Student: What surface of the target does this binder cover?

Tutor: It covers a patch of helices, strands and loops on a conserved DIM6/NTAB family protein from Terriglobus, with aromatic rings, charged side chains and exposed backbone. All structures and binding effects here are computed, not measured.

Student: The target sequence is: MTRDNAESVESAELRRSFVSAMRHLIATITIITSGDAGGRVGMVATAVMSVSADPPSLAVGVNREAGVWQAMQDTGRFSVNLLATRHTSLVHPFSGQLQGEERFRLGEWHTHATQTPYLADAVVTLFCRVDGALDYGTHTLFVGAVDDVRLSAEANEPLLWRNGSFANAVPLV

The 66-residue starting minibinder is: SMKEEIEKKIEEILKENGFDTKESKELFKDLVFNGKDLKQSKEFWQQQGLDEDAEKLKELQKEVKQ

Backbone model:
């Protein structure tokens, strides 16, 4: 057995273990959106994290092959739309079942002053300027400086992704 | 049928990785049979640990389109 074969097997096993472990890190399902005069783009994502409140900032992990990646590079702007449990029908289209503008026919999408689309009835929309980027592996970690926030006036149950399934949150008693 | 065979292959791939939930099965079947932008689905597949199996799923999509 060569060193290359052993590393390939170990790398594959580590990758499976990593993914298995990350299934315990529950995430809100989001749609990251961006765009310019050439059109609107968006993709489902769960790799979103708060960075700081001073300044208001977050980070998103984006595959460099995604259309959103290119739009974020080109425009320097994006929006993060936290989905509610009523938005499950958006998951397939924005995961790749549809493409381009077709996906924006589902859901109520408006245009922010920054030209990014936003989901009008999202739990929260965070409007971001790209303020940093770090390439790692297949992804770029974008740091977003948040310069506008929309909170839904409606009572919303966040749509969670837990161990391969949709979930909602139940408060502890 | 060919559709049923492909669906079984998708389910086997998902089961081997512990992702044989209803939502995961329906999502990946939809992406294989109807997906128009696999670059977007690659991001989701990587988050689910299906990188190596993503190539198998892409091969199944090619079979569906033939």
């Amino acid at each position: 057995m060569t060193r290359d074969n052993a590393e390939s097997v170990e790398s594959a096993e580590l990758r499976r273990s990593f993914v298995s472990a990350m299934r315990h890190l529950i995430a809100t399902i989001t749609i990251i959106t961006s765009g310019d005069a050439g059109g609107r783009v968006g993709m489902v994502a769960t790799a979103v994290m708060s960075v700081s409140a001073d300044p208001p900032s977050l980070a998103v992990g984006v595959n460099r092959e995604a259309g959103v990646w290119q739009a974020m590079q080109d425009t320097g702007r994006f929006s993060v739309n936290l989905l509610a449990t009523r938005h499950t029908s958006l998951v397939h289209p924005f995961s790749g079942q549809l493409q381009g503008e077709e996906r924006f026919r589902l859901g109520e999408w408006h245009t922010h002053a920054t030209q990014t689309p936003y989901l009008a009835d999202a739990v929260v929309t965070l409007f971001c300027r790209v303020d940093g980027a770090l390439d790692y592996g297949t992804h770029t970690l974008f740091v977003g400086a948040v310069d506008d926030v929309r909170l839904s006036a409606e009572a919303n149950e966040p749509l969670l992704w837990r161990n391969g399934s949709f979930a909602n949150a139940v408060p502890l008693v | 049928s060919m559709k049923e065979e492909i669906e079984k292959k998708i389910e086997e791939i998902l089961k081997e990785n512990g992702f044989d939930t209803k939502e995961s099965k329906e999502l990946f079947k939809d992406l294989v049979f109807n997906g128009k932008d696999l670059k977007q689905s690659k991001e989701f597949w990587q988050q689910q640990g299906l990188d190596e199996d993503a190539e198998k799923l892409k091969e199944l999509q090619k079979e569906v389109k033939q």

What happens when the first round changes binder phenylalanine 19 to leucine and lysine 36 to aspartate?

Tutor: It scores far below the start, with no reliable binding pose. Binder Lys36 normally forms a salt bridge with target Glu102, so aspartate may replace attraction with repulsion.

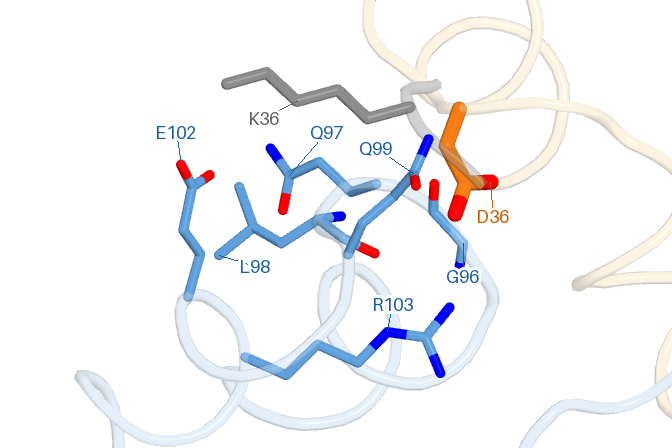
Lysine 36 to aspartate near target Gln97 and Glu102, with the old side chain gray, the new one orange and target residues blue. Each close-up shows one of several predicted models, with close polar atoms joined by dashes; a bond that most other predictions lack is treated as absent in the text.

Student: What about aspartate 37 to leucine with glutamine 47 to serine?

Tutor: That pair is predicted to be very damaging, and the binder's placement becomes uncertain. Binder Gln47 only grazes the target, whereas Asp37 pairs with target Arg103 through a charge that leucine lacks.

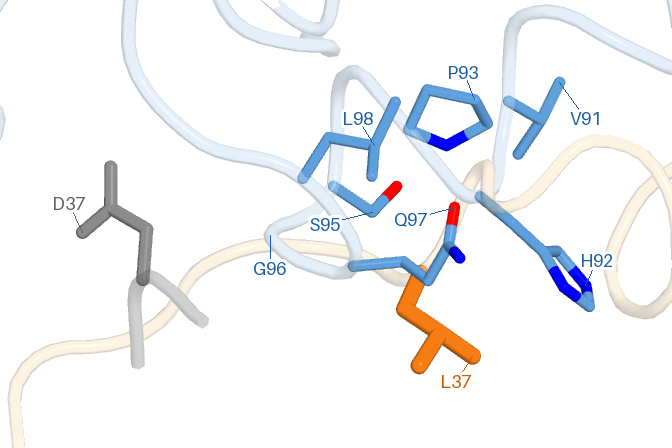
Aspartate 37 to leucine, overlaid on the earlier pose near target Gly96.

Student: And lysine 36 to methionine with lysine 42 to glutamate?

Tutor: This scores far below the start and has no dependable pose. The two binder lysines pair with target Glu102 and Glu65, respectively. Removing one positive charge and reversing the other probably sacrifices both salt bridges.

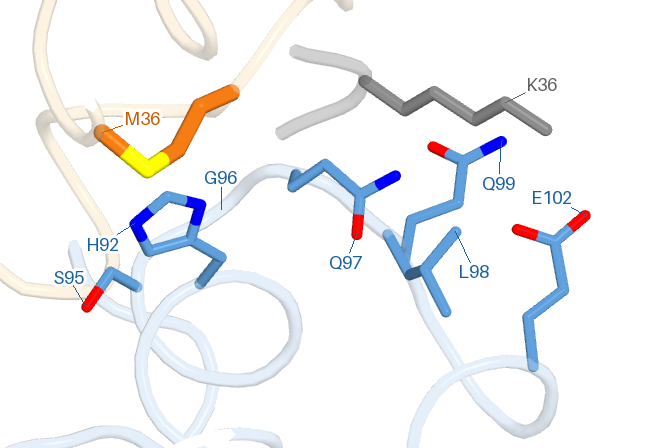
Lysine 36 to methionine, overlaid on the earlier pose near target Glu102.

Student: How do glutamate 23 to leucine, phenylalanine 44 to leucine and glutamine 47 to phenylalanine fare?

Tutor: Together they are predicted to be severely damaging. Binder Glu23 and Phe44 originally rest against target Trp161, and Glu23 hydrogen-bonds to target Ser165. That cluster may be disrupted, but the new geometry is too uncertain to tell.

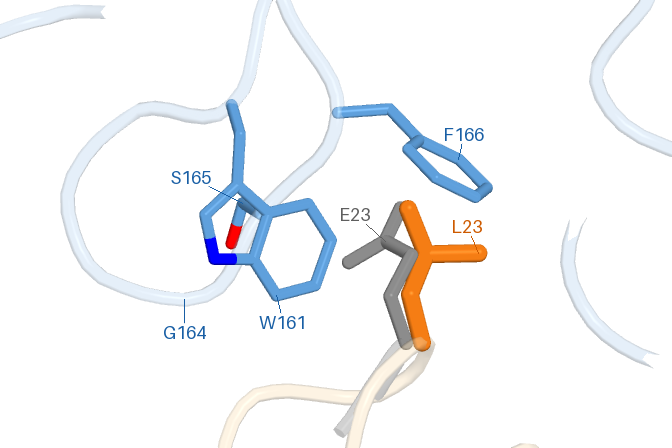
Glutamate 23 to leucine, overlaid on the earlier pose near target Trp161 and Ser165.

Student: What of glutamate 26 to glutamine with aspartate 37 to phenylalanine?

Tutor: The variant scores far below the start, without a clear docking position. Binder Glu26 merely brushes target His92, so losing the charge opposite target Arg103 seems the likelier cause.

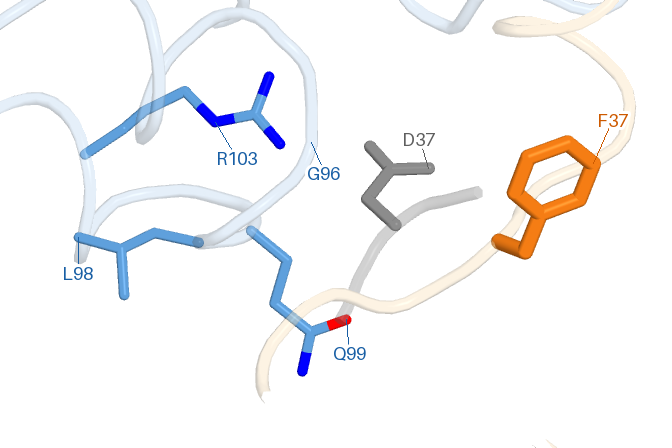
Aspartate 37 to phenylalanine, overlaid on the earlier pose near target Arg103.

Student: Suppose a round combines phenylalanine 19 to aspartate, asparagine 34 to histidine and aspartate 51 to alanine?

Tutor: It scores below the start, and its pose is unreliable. Binder Asn34 and Asp51 have little or no target contact, but Phe19 lies against target Val19 and Arg23. Aspartate may be too small and polar to replace it.

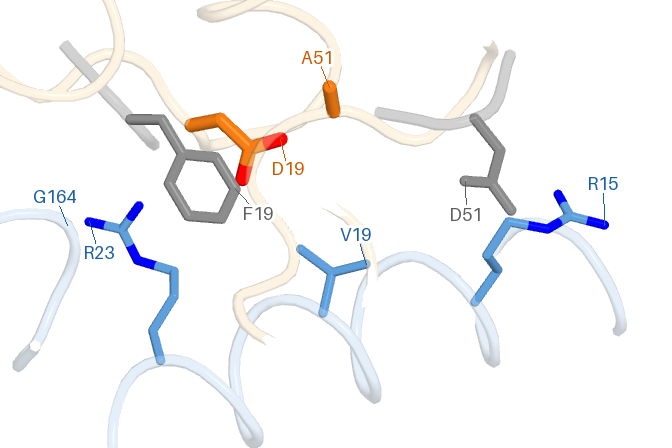
Phenylalanine 19 to aspartate and aspartate 51 to alanine, with target Arg15, Val19 and Arg23.

Student: And leucine 27 to arginine with leucine 31 to lysine?

Tutor: These are predicted to be highly damaging, leaving no trustworthy pose. In the binder's second helix, Leu27 covers target His92, while Leu31 meets target Gly96 and Gln97. Burying charges there would plausibly be costly, since they must shed water.

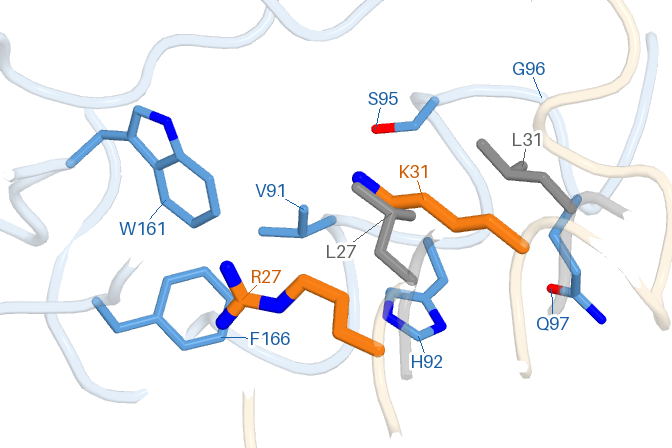
Leucine 27 to arginine and leucine 31 to lysine, overlaid on the earlier pose near target His92 and Gln97.

Student: What does phenylalanine 19 to leucine do alongside glutamine 48 to phenylalanine?

Tutor: The pair is predicted to be tolerated, scoring about level with the start, and is not kept. Binder Leu19 retains target Arg23 but loses target Val19. Binder Phe48 gives up a hydrogen bond to target Trp161, yet still touches that ring and reaches Arg23. This suggests that the lysine substitution caused the first round's trouble.

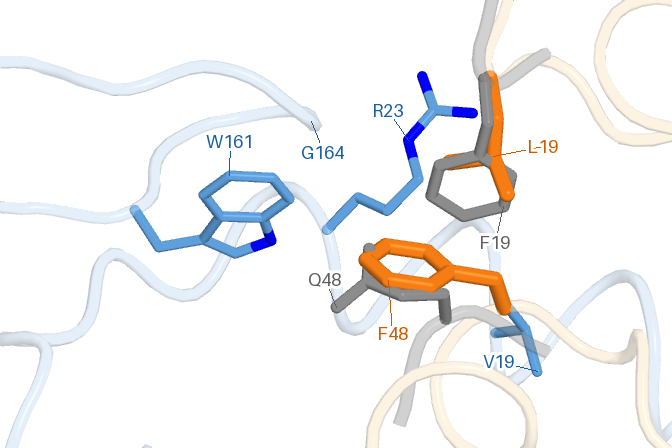
Phenylalanine 19 to leucine and glutamine 48 to phenylalanine, with target Arg23 and Trp161.

Student: How about serine 24 to lysine, lysine 42 to arginine and glutamine 47 to lysine?

Tutor: That set scores far below the start and cannot be placed reliably. Binder Ser24 hydrogen-bonds to the backbone of target Gly164, where lysine may not fit. Arginine preserves the charge facing target Glu65, though no substitution is isolated here.

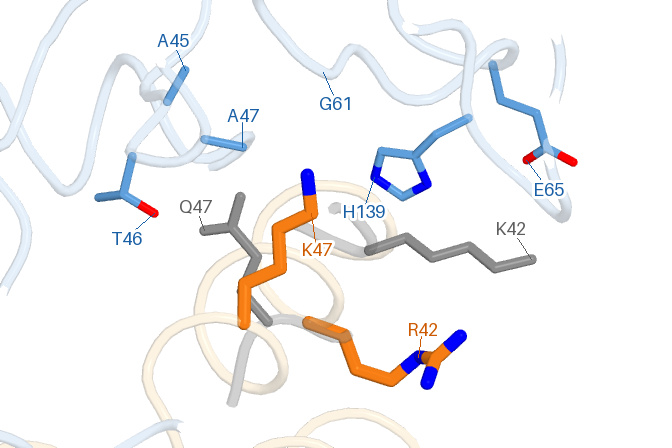
Lysine 42 to arginine and glutamine 47 to lysine, with target Ala45 and Glu65.

Student: And phenylalanine 19 to glutamine with aspartate 30 to glycine?

Tutor: They are predicted to be damaging, with the pose left unclear. Glutamine makes a nonpolar binder contact polar. Glycine removes the side chain that hydrogen-bonds to target His92 and may also loosen the binder's second helix.

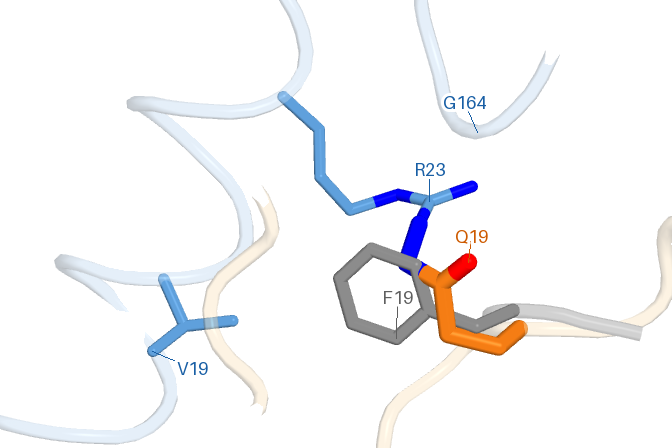
Phenylalanine 19 to glutamine, with target Val19 and Arg23.

Student: What follows from aspartate 37 to glutamine and glutamine 48 to methionine?

Tutor: The design scores far below the start and lacks a convincing pose. Neutral glutamine cannot form the salt bridge to target Arg103, and methionine is poorly suited to replace the hydrogen bond to target Trp161. Polarity alone may be insufficient at binder position 37.

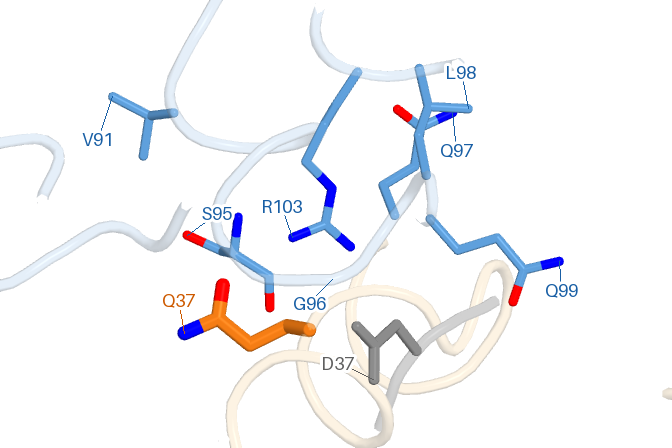
Aspartate 37 to glutamine, overlaid on the earlier pose near target Gly96 and Arg103.

Student: What about leucine 31 to histidine, lysine 39 to histidine and glutamine 46 to methionine?

Tutor: This round is predicted to be very damaging, and its contacts cannot be trusted. Histidine may spoil the fit of binder Leu31 against target Gly96 and Gln97. Binder Lys39 hardly engages the target, while Gln46 hydrogen-bonds to target Asn63, so the blame remains uncertain.

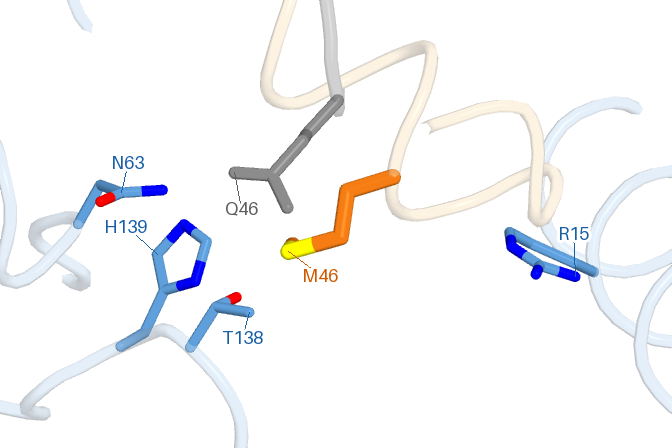
Glutamine 46 to methionine, overlaid on the earlier pose near target Asn63 and His139.

Student: And glutamate 26 to tyrosine with glutamine 46 to histidine?

Tutor: That scores below the start, with no well-defined pose. Rings replace a glancing contact with target His92 and a hydrogen-bond partner of target Asn63, but those contacts do not clearly explain the drop.

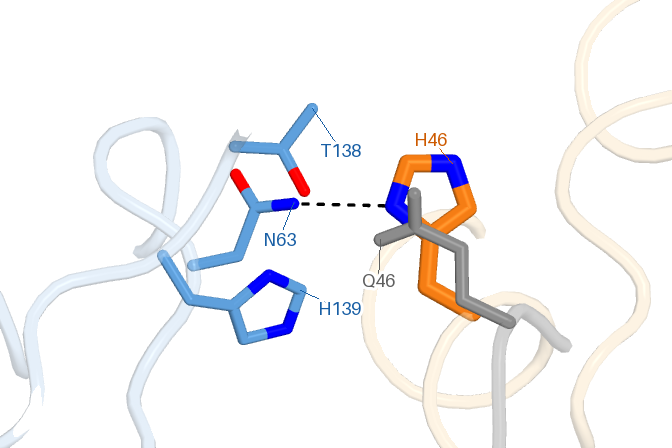
Glutamine 46 to histidine, with target Asn63, Thr138 and His139.

Student: How does glutamine 46 to methionine fare with glutamine 47 to leucine?

Tutor: The pair is predicted to be advantageous and gives the best design so far. In the binder's third helix, Met46 exchanges the hydrogen bond to target Asn63 for packing against target His139, while Leu47 just skims target Met22. A flexible nonpolar side chain may suit that histidine ring. The gain comes despite losses elsewhere, including binder Glu52's salt bridge to target Arg15, and suggests methionine was not the main problem earlier.

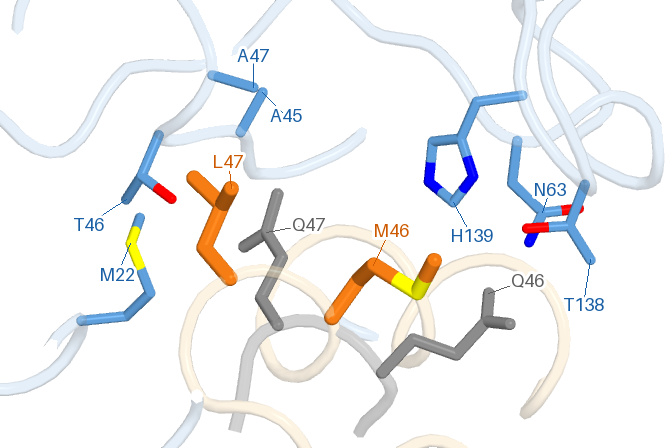
Glutamine 46 to methionine and glutamine 47 to leucine, with target Met22, Asn63 and His139.

Student: From that design, what about phenylalanine 19 to leucine, glutamate 23 to aspartate and leucine 47 to glutamine?

Tutor: This scores above the best design so far, and all three carry forward. Binder Asp23 stays against target Trp161, Ser165 and Phe166, but its hydrogen bond moves from Ser165 to the Phe166 backbone, which may suit its shorter reach. Binder Leu19 keeps only target Arg23, and the restored Gln47 lightly touches the target strand around Val44. Binder Leu31, Asp37 and Gln40 also gain contacts, so the credit cannot be assigned.

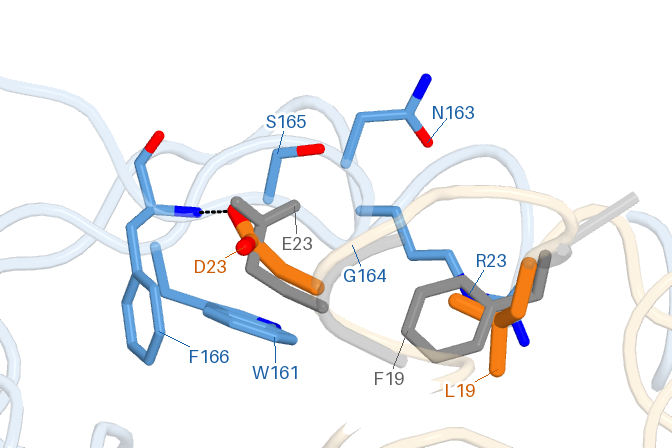
Glutamate 23 to aspartate and phenylalanine 19 to leucine, with target Arg23, Trp161 and Phe166.

Student: And leucine 27 to isoleucine with glutamate 43 to valine?

Tutor: These are predicted to be advantageous, and both join the best design so far. Binder Ile27 still covers target His92. Binder Val43 gives up hydrogen bonds to target Asn63 and His139 and nestles against target Asn63, Glu65 and Ala66. Removing a negative charge near Glu65 may help, although neither substitution appears alone and some contacts elsewhere are lost.

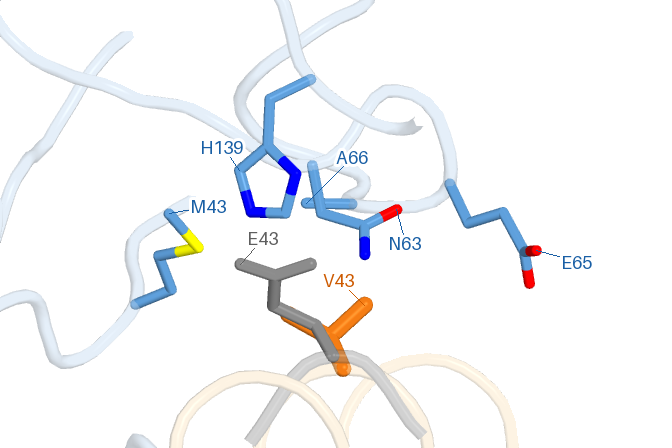
Glutamate 43 to valine, with target Asn63, Glu65 and Ala66.

Student: What happens with threonine 21 to serine, aspartate 23 to glutamate and isoleucine 27 to leucine?

Tutor: The result scores below the best design so far and is dropped. Binder Ser21 keeps the hydrogen bond to target Gly164 and adds one to target Ser165, but loses threonine's packing. Binder Glu23 loses both the contact with target Trp161 and the bond to target Phe166, while Leu27 still meets target His92. A looser fit around Gly164 and Phe166 is a plausible cause.

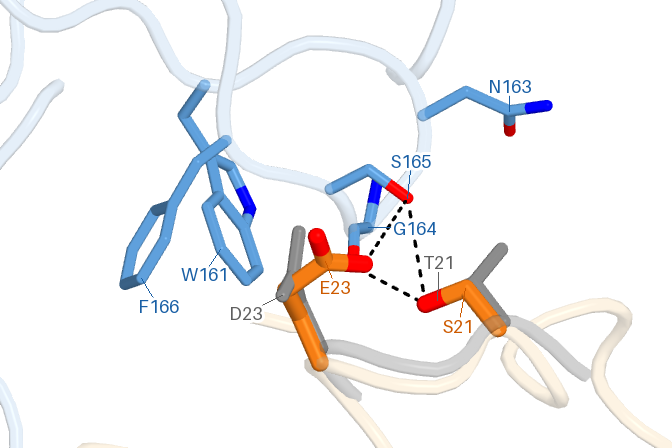
Aspartate 23 to glutamate and threonine 21 to serine, with target Trp161, Gly164 and Phe166.

Student: Which design is best overall?

Tutor: The one carrying Leu19, Asp23, Ile27, Val43 and Met46, which scores far above the start and has a confidently predicted interface. Its sequence is: SMKEEIEKKIEEILKENGLDTKDSKEIFKDLVFNGKDLKQSKVFWMQQGLDEDAEKLKELQKEVKQ

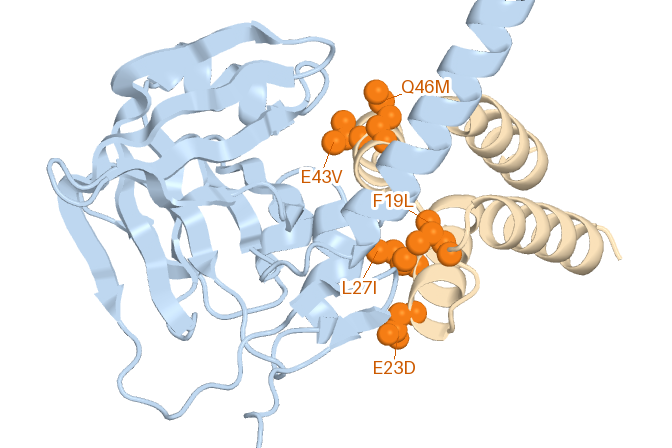
The final complex, with the target pale blue, the binder pale orange and side chains that differ from the start as orange spheres.

Student: So what does this target want from a binder?

Tutor: The predictions favor matched charges, with binder Lys36, Asp37 and Lys42 facing target Glu102, Arg103 and Glu65. The first two also make backbone hydrogen bonds with the target loop at Gly96. Short polar residues suit binder positions 21, 23 and 24, bonding to the target backbone at Gly164 and Phe166, while binder Asp30 bonds to target His92.

Nonpolar side chains are favored at binder positions 19, 27, 31, 43 and 46, against target Arg23, His92, Gly96, Ala66 and the Thr138 region, respectively. Binder position 48 appears to accept glutamine or phenylalanine beside target Trp161, and position 47 glutamine or leucine.

Because the substitutions come in groups, these preferences are inferences. The predictions argue against removing the charges at binder positions 36 and 37, making 19, 27 or 31 polar, crowding 24 with lysine, or putting glycine at 30.